# Reading a Nanobody Interface on Thioredoxin

The target is thioredoxin from Acidaminobacter, possibly a single domain of it. Thioredoxins are small proteins that reduce disulfide bonds in other proteins. The binder is a nanobody, numbered sequentially along its chain. Structures are modelled, and whether a mutation strengthens, weakens or preserves binding is judged by computer, not by experiment.

Target sequence: MPNLMIPIESKAHLTQLLESEEILVVYFSSVDCSVCHSVRPKLEALLSEVPVKIAQVESTKFVDIAGQHLIFAMPTVLIFQEGKEILRESRFIDFQKIERLMSLAFD

Starting nanobody: QVQLQESGGGLVQPGGSLRLSCAASGSTYPIDIMGWYRQAPGKQRELVAAINNEGETIYADSVKGRFTISRDNAKNTVYLQMNSLKPEDTAVYYCTALIERISILYWGQGTQVTVSS

The target's site has two main parts. One is a largely apolar surface around G67, Q68, L70, I71 and F72. The other is a strand running through E85, I86, L87 and R88, with the positively charged R91 close by in sequence. In the starting model, the nanobody's CDR1 and CDR2 mostly meet the first part and CDR3 meets the second. Framework residues Y37 and L47 also reach Q68.

Each round makes mutations in the template, the best design so far. A round that improves on it supplies the next template.

## CDR2 on the apolar surface, CDR3 on the strand

Q: The first round combines I58R in CDR2 with S103A in CDR3. I58 packs against the target's G67, L70 and F72. S103 touches I86 and L87, and its side chain hydrogen-bonds to the backbone of R88. How does the pair fare?

A: Computed binding goes down sharply, so the template stays. The model finds no trustworthy placement for either new residue. A likely reason is that R58 brings a charge to a spot where an apolar side chain met apolar neighbours, though S103A may contribute.

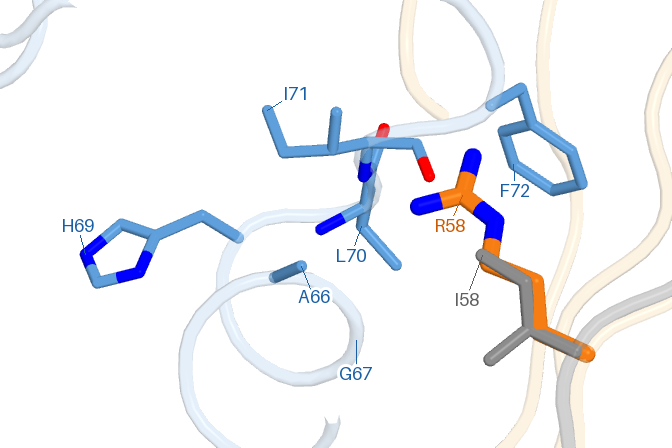
I58R laid onto the earlier design's pose, with the old side chain gray, the new one orange and target residues including G67, L70 and F72 blue. Dashes in these pictures mark polar contacts in a single prediction; some don't hold up in repeat predictions, and the text doesn't count them.

Q: I58R returns, now with E56G, also in CDR2. E56 rests on the target's F72 and forms a salt bridge with R91. I58 has the same apolar contacts as before. What does this pairing do?

A: It is predicted to be very harmful, and the template is unchanged. Again the modelled complex is too uncertain to assign contacts. A charge among apolar residues remains a plausible cause, but the lost E56 salt bridge cannot be ruled out.

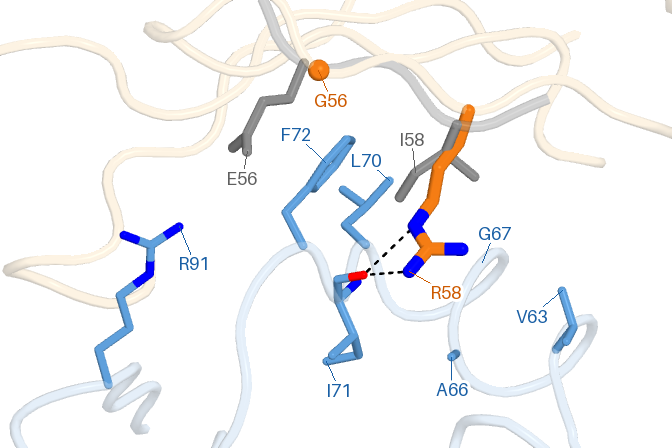
I58R and E56G beside target residues including L70, F72 and R91.

Q: This round changes CDR3 twice, with L98F and S103T. L98 packs on the target's R88. S103 contacts I86 and L87 and bonds to the backbone of R88. Can this loop take slightly larger side chains?

A: The pair underperforms the template in silico by a wide margin and is dropped. No reliable contacts emerge for F98 or T103. Both replacements are bulkier than the originals, so crowding is a reasonable guess, but the round cannot say which one matters more.

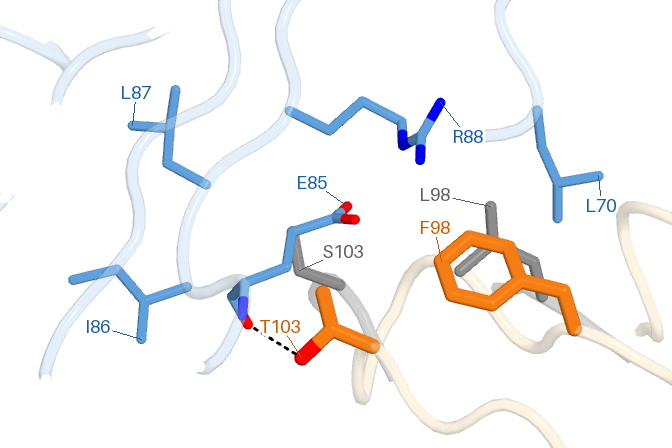
S103T and L98F beside the target's L70, E85, I86, L87 and R88.

Q: Next come I58T in CDR2 and L98W in CDR3. I58 covers the target's G67, L70 and F72, while L98 sits against R88. What follows from one smaller, more polar residue and one much larger one?

A: The design is predicted to bind far worse, and the template stands. Neither T58 nor W98 has a dependable position in the model. Threonine offers less apolar surface than isoleucine, which may weaken the hold on L70 and F72. The tryptophan could be equally to blame.

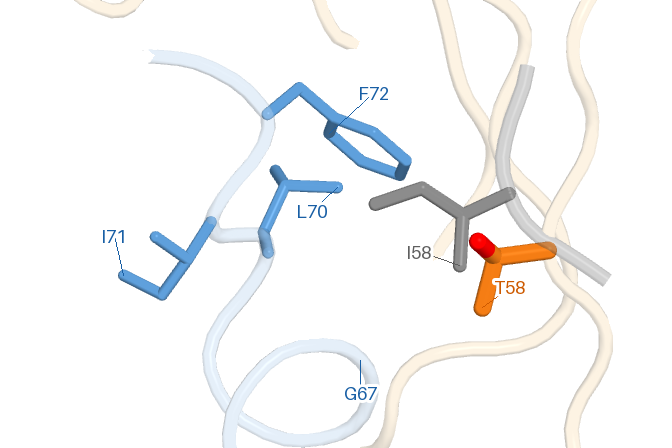
I58T beside the target's G67, L70, I71 and F72.

Q: Now E56M in CDR2 joins L98Q in CDR3. E56 touches the target's F72 and pairs with the charge on R91, and L98 packs on R88. Is the exchange tolerated?

A: The predicted effect is strongly negative, so neither mutation is kept. The model cannot place the altered interface with confidence. Q98 is polar where leucine was apolar, which may cost contact on this side, but the two changes are not separated.

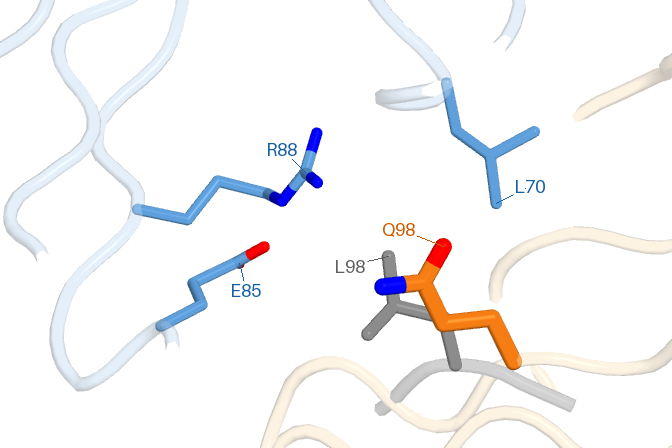
L98Q beside the target's L70, E85 and R88.

## CDR2 near F72 and R91, CDR3 near L70

Q: E56G is tried again, this time with L105Q in CDR3. E56 still contacts F72 and forms its salt bridge with the target's R91. L105 makes only slight contact with L70. What happens to the prediction?

A: The pair outperforms the template in silico and becomes the new template. G56 only grazes F72 and the salt bridge from this position is gone, while Q105 keeps its light touch on L70. The nanobody's Y37 now also packs on L70. That added contact may help, but the contacts do not fully explain the gain or show which mutation earns it.

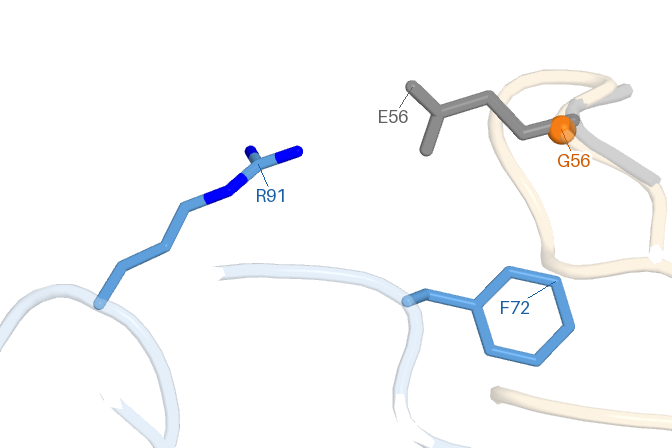
E56G beside the target's F72 and R91.

Q: With glycine now at position 56, the next round makes G56F and T57L, neighbours in CDR2. Both old residues have only marginal contact with the target's F72. Does more apolar bulk pay off?

A: The change is predicted to be harmless, about level with the template, which is retained. F56 now packs against F72, as one aromatic ring can against another, while L57 still makes only slight contact. The extra contact brings no clear predicted gain, and the model does not show why.

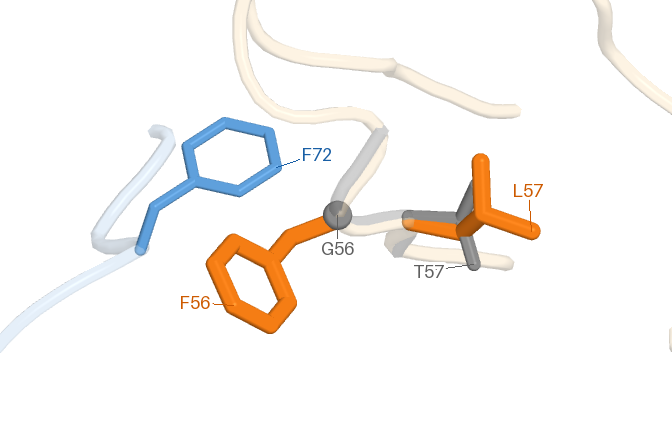
G56F and T57L beside the target's F72.

## CDR1 and CDR2 around L70, F72 and R91

Q: Here I33W in CDR1 is paired with E54P in CDR2. I33 packs on the target's L70 and F72. In the template, E54 forms a salt bridge with R91. Can the interface absorb both changes?

A: Computed binding falls steeply, and the template carries on as it was. Neither W33 nor P54 settles into a believable pose. Proline has no charge to offer R91, which may be part of the loss, but the much larger tryptophan is an equally open suspect.

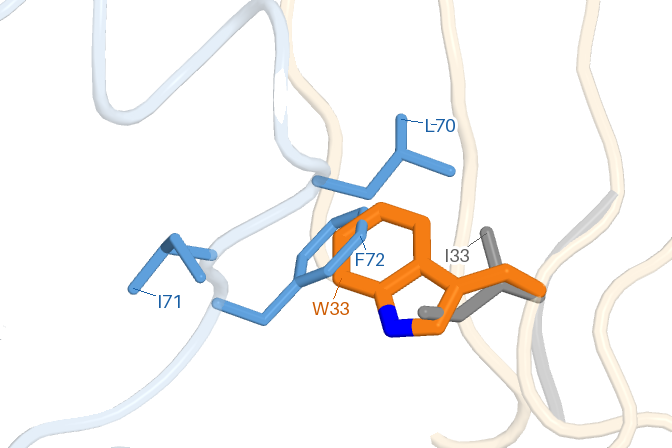
I33W laid onto the earlier design's pose, beside the target's L70, I71 and F72.

Q: Two CDR2 residues change next, through N52S and T57I. N52 packs on the target's F72, and T57 makes slight contact with the same residue. What does the prediction say?

A: The pair is predicted to bind worse, though not drastically so, and is not carried forward. S52 still packs on F72 and I57 still only skims it. With the contacts essentially unchanged, they do not explain the drop.

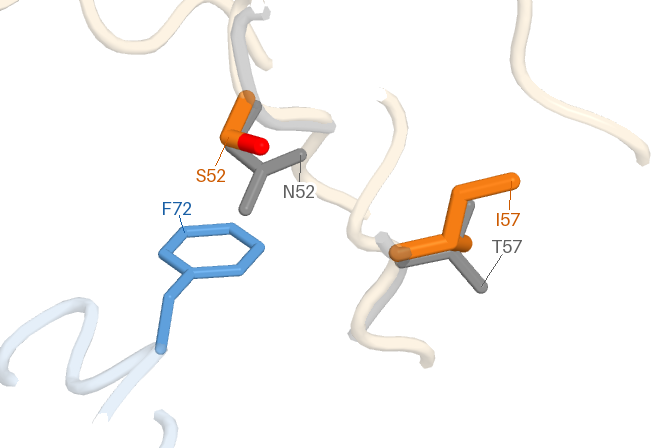
N52S and T57I beside the target's F72.

## CDR2 at F72, CDR3 along the strand

Q: I51L in CDR2 now meets L98D in CDR3. I51 has little contact with the target's F72, whereas L98 packs on R88. Could an acidic residue near that arginine work?

A: It is predicted to be severely harmful, and the template is kept. The modelled pose is too unsure to show whether D98 meets R88 at all. Replacing an apolar side chain with a charged one may cost more than any attraction to R88 returns, though I51L also changed.

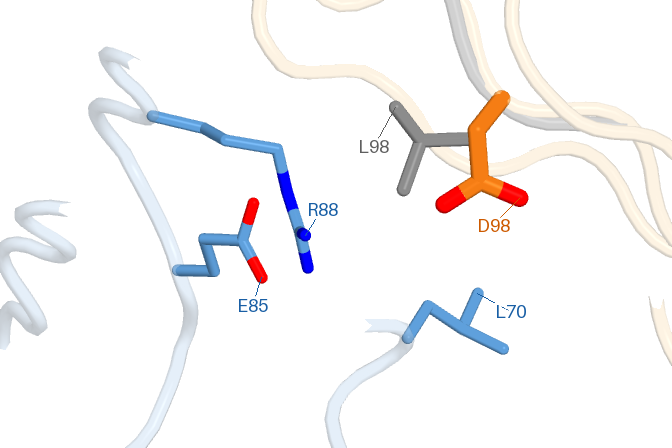
L98D laid onto the earlier design's pose, beside the target's L70, E85 and R88.

Q: T57I and S103A, each seen before with a different partner, now come together. T57 grazes the target's F72. In the template, S103 packs on L87 and its side chain hydrogen-bonds to the backbone of R88. What does the combination do?

A: The predicted effect is positive, and this design becomes the new template. I57 still makes only marginal contact with F72. A103 gives up the hydrogen bond but packs on both I86 and L87. An apolar alanine plausibly suits those apolar neighbours, although the share due to T57I is unknown.

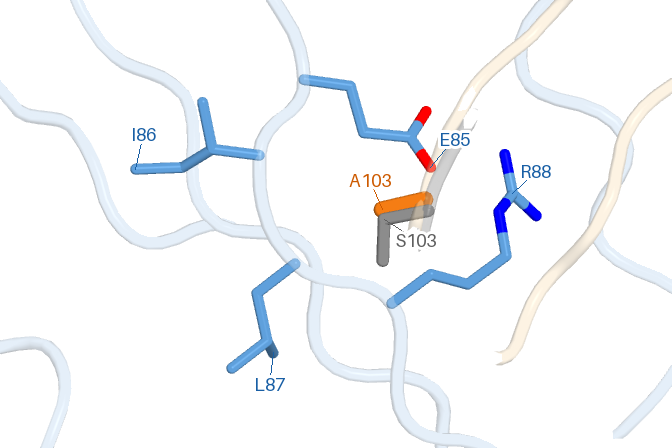
S103A beside the target's E85, I86, L87 and R88.

## CDR1, CDR2 and CDR3 across the site

Q: I33V in CDR1 is combined with N52F in CDR2. I33 packs on the target's L70 and F72, and N52 also lies against F72. Do a slightly smaller residue and a much bulkier one suit this surface?

A: The pair is predicted to bind much worse, leaving the template in place. The model offers no confident contacts for V33 or F52. The large ring at position 52 may crowd the space near F72, but the loss of bulk at position 33 could matter too.

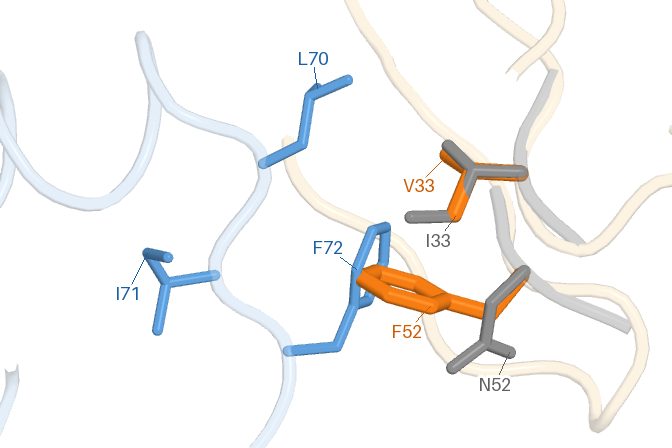
I33V and N52F laid onto the earlier design's pose, beside the target's L70, I71 and F72.

Q: This round places two aromatic residues, I51F in CDR2 and L98Y in CDR3. I51 barely meets the target's F72, while L98 packs on R88. How is the added bulk received?

A: Poorly: computed binding goes down by a large amount, and the template holds. No trustworthy arrangement appears for either residue. Both side chains are larger than those they replace, so crowding is a fair inference, without a way to assign it to one position.

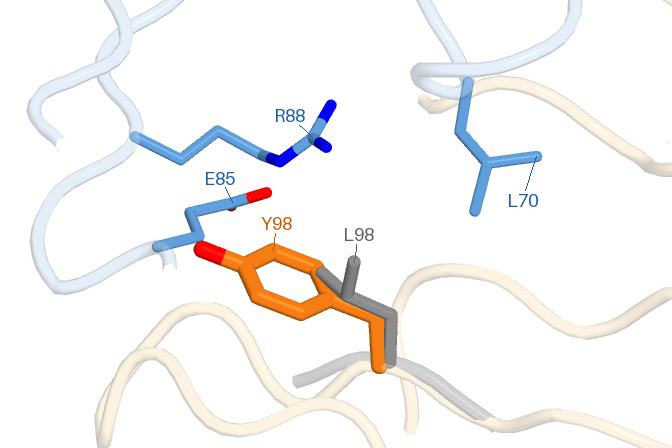
L98Y laid onto the earlier design's pose, beside the target's L70, E85 and R88.

## CDR1 and CDR2 beside F72 and R91

Q: E54R and I57L both fall in CDR2. E54 forms a salt bridge with the target's R91, and I57 has slight contact with F72. What does reversing the charge at position 54 do?

A: The mutated design underperforms heavily in silico and is set aside. Its interface cannot be modelled with confidence. R54 would put a positive charge where an acid paired with the positive R91, so repulsion is a likely contributor, with I57L as a possible second one.

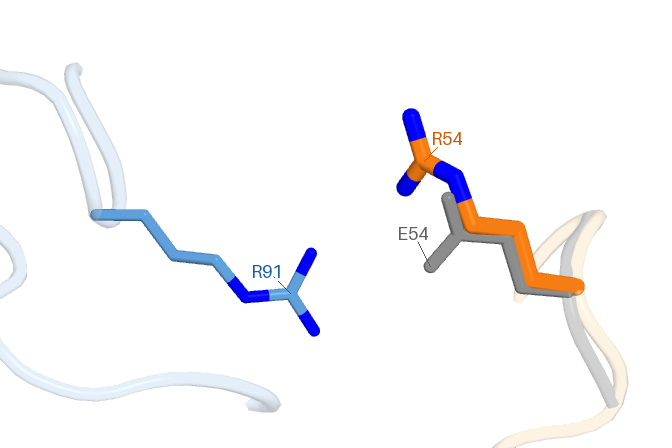
E54R laid onto the earlier design's pose, beside the target's R91.

Q: I33N in CDR1 is tested alongside I57Y in CDR2. I33 packs on the target's L70 and F72, and I57 lightly touches F72. Can polar groups stand in here?

A: The pair is predicted to be strongly harmful, so the template is untouched. Neither N33 nor Y57 gains a reliable pose. Asparagine is a poor match for the apolar L70 and F72, which may account for some of the loss, but the tyrosine's part is unresolved.

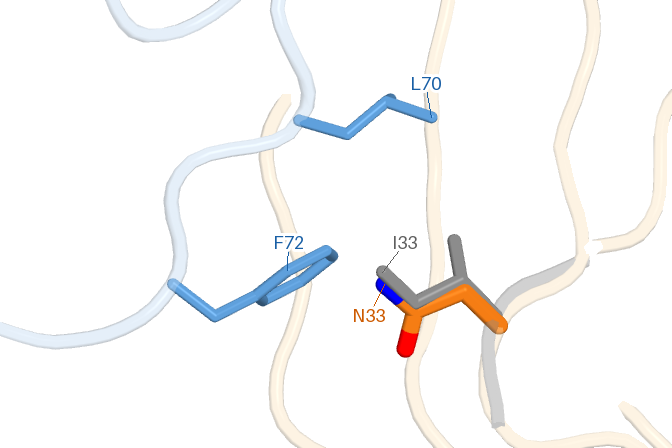
I33N laid onto the earlier design's pose, beside the target's L70 and F72.

Q: I58R appears once more, now with G56D, both in CDR2. In the template, I58 packs on the target's L70 and F72, and G56 only brushes F72. Does the different setting change the result?

A: It is predicted to bind worse, and the template remains. This time the contacts can be read: R58 packs on F72 and its side chain hydrogen-bonds to the backbone of I71, while D56 packs on F72. The listed contact between position 58 and L70 is gone. Losing that apolar contact may outweigh the new hydrogen bond, though G56D could also contribute.

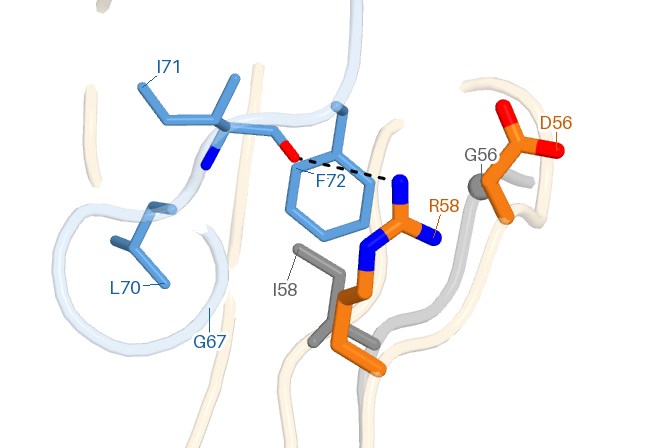
I58R and G56D beside the target's G67, L70, I71 and F72.

## The whole interface

The overall best is the template formed by T57I and S103A on top of E56G and L105Q. It is predicted to bind far better than the starting nanobody, with moderate confidence in its modelled interface.

Final nanobody: QVQLQESGGGLVQPGGSLRLSCAASGSTYPIDIMGWYRQAPGKQRELVAAINNEGGIIYADSVKGRFTISRDNAKNTVYLQMNSLKPEDTAVYYCTALIERIAIQYWGQGTQVTVSS

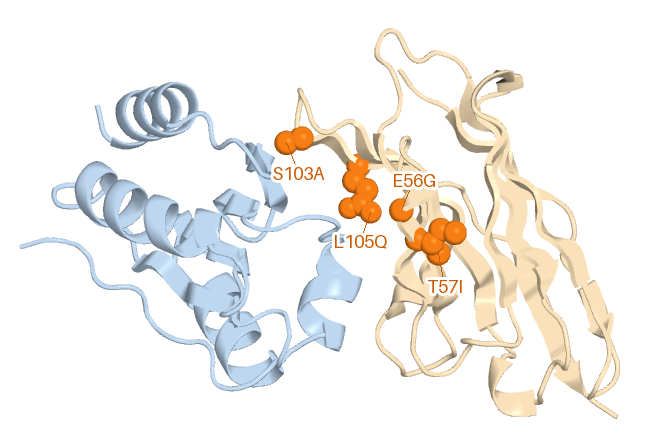
The whole final complex, with the target pale blue, the binder pale orange and the side chains that differ from the start shown as orange spheres.

What does this target want from a binder? The predictions favor apolar side chains facing L70 and F72. I33 and I58 fill that role, and every replacement tried at either position belongs to a harmful pair. Charge at position 58 looks especially doubtful, since I58R fails with three different partners. A50 and N52 also pack on F72. Both N52 mutations sit in harmful pairs, while A50 is untested.

Near R91, an acid at position 54 is the safer choice, because E54 forms a salt bridge there and both replacements accompany large losses. Position 56 is more forgiving: glycine belongs to an improved pair, and phenylalanine to a neutral one.

Along the strand, the predictions favor a small apolar residue at 103, where A103 meets I86 and L87. They also favor keeping L98 against R88, since aromatic, polar and acidic replacements all appear in strongly harmful pairs. E100 packs on R88 too, but is untested.

The framework adds support at Q68: Y37 bonds through its side chain, R45 and L47 through their backbones. None of these three is mutated, so they are best left alone. Every round changes two residues, so these lessons describe patterns across pairs, not proven effects of single mutations.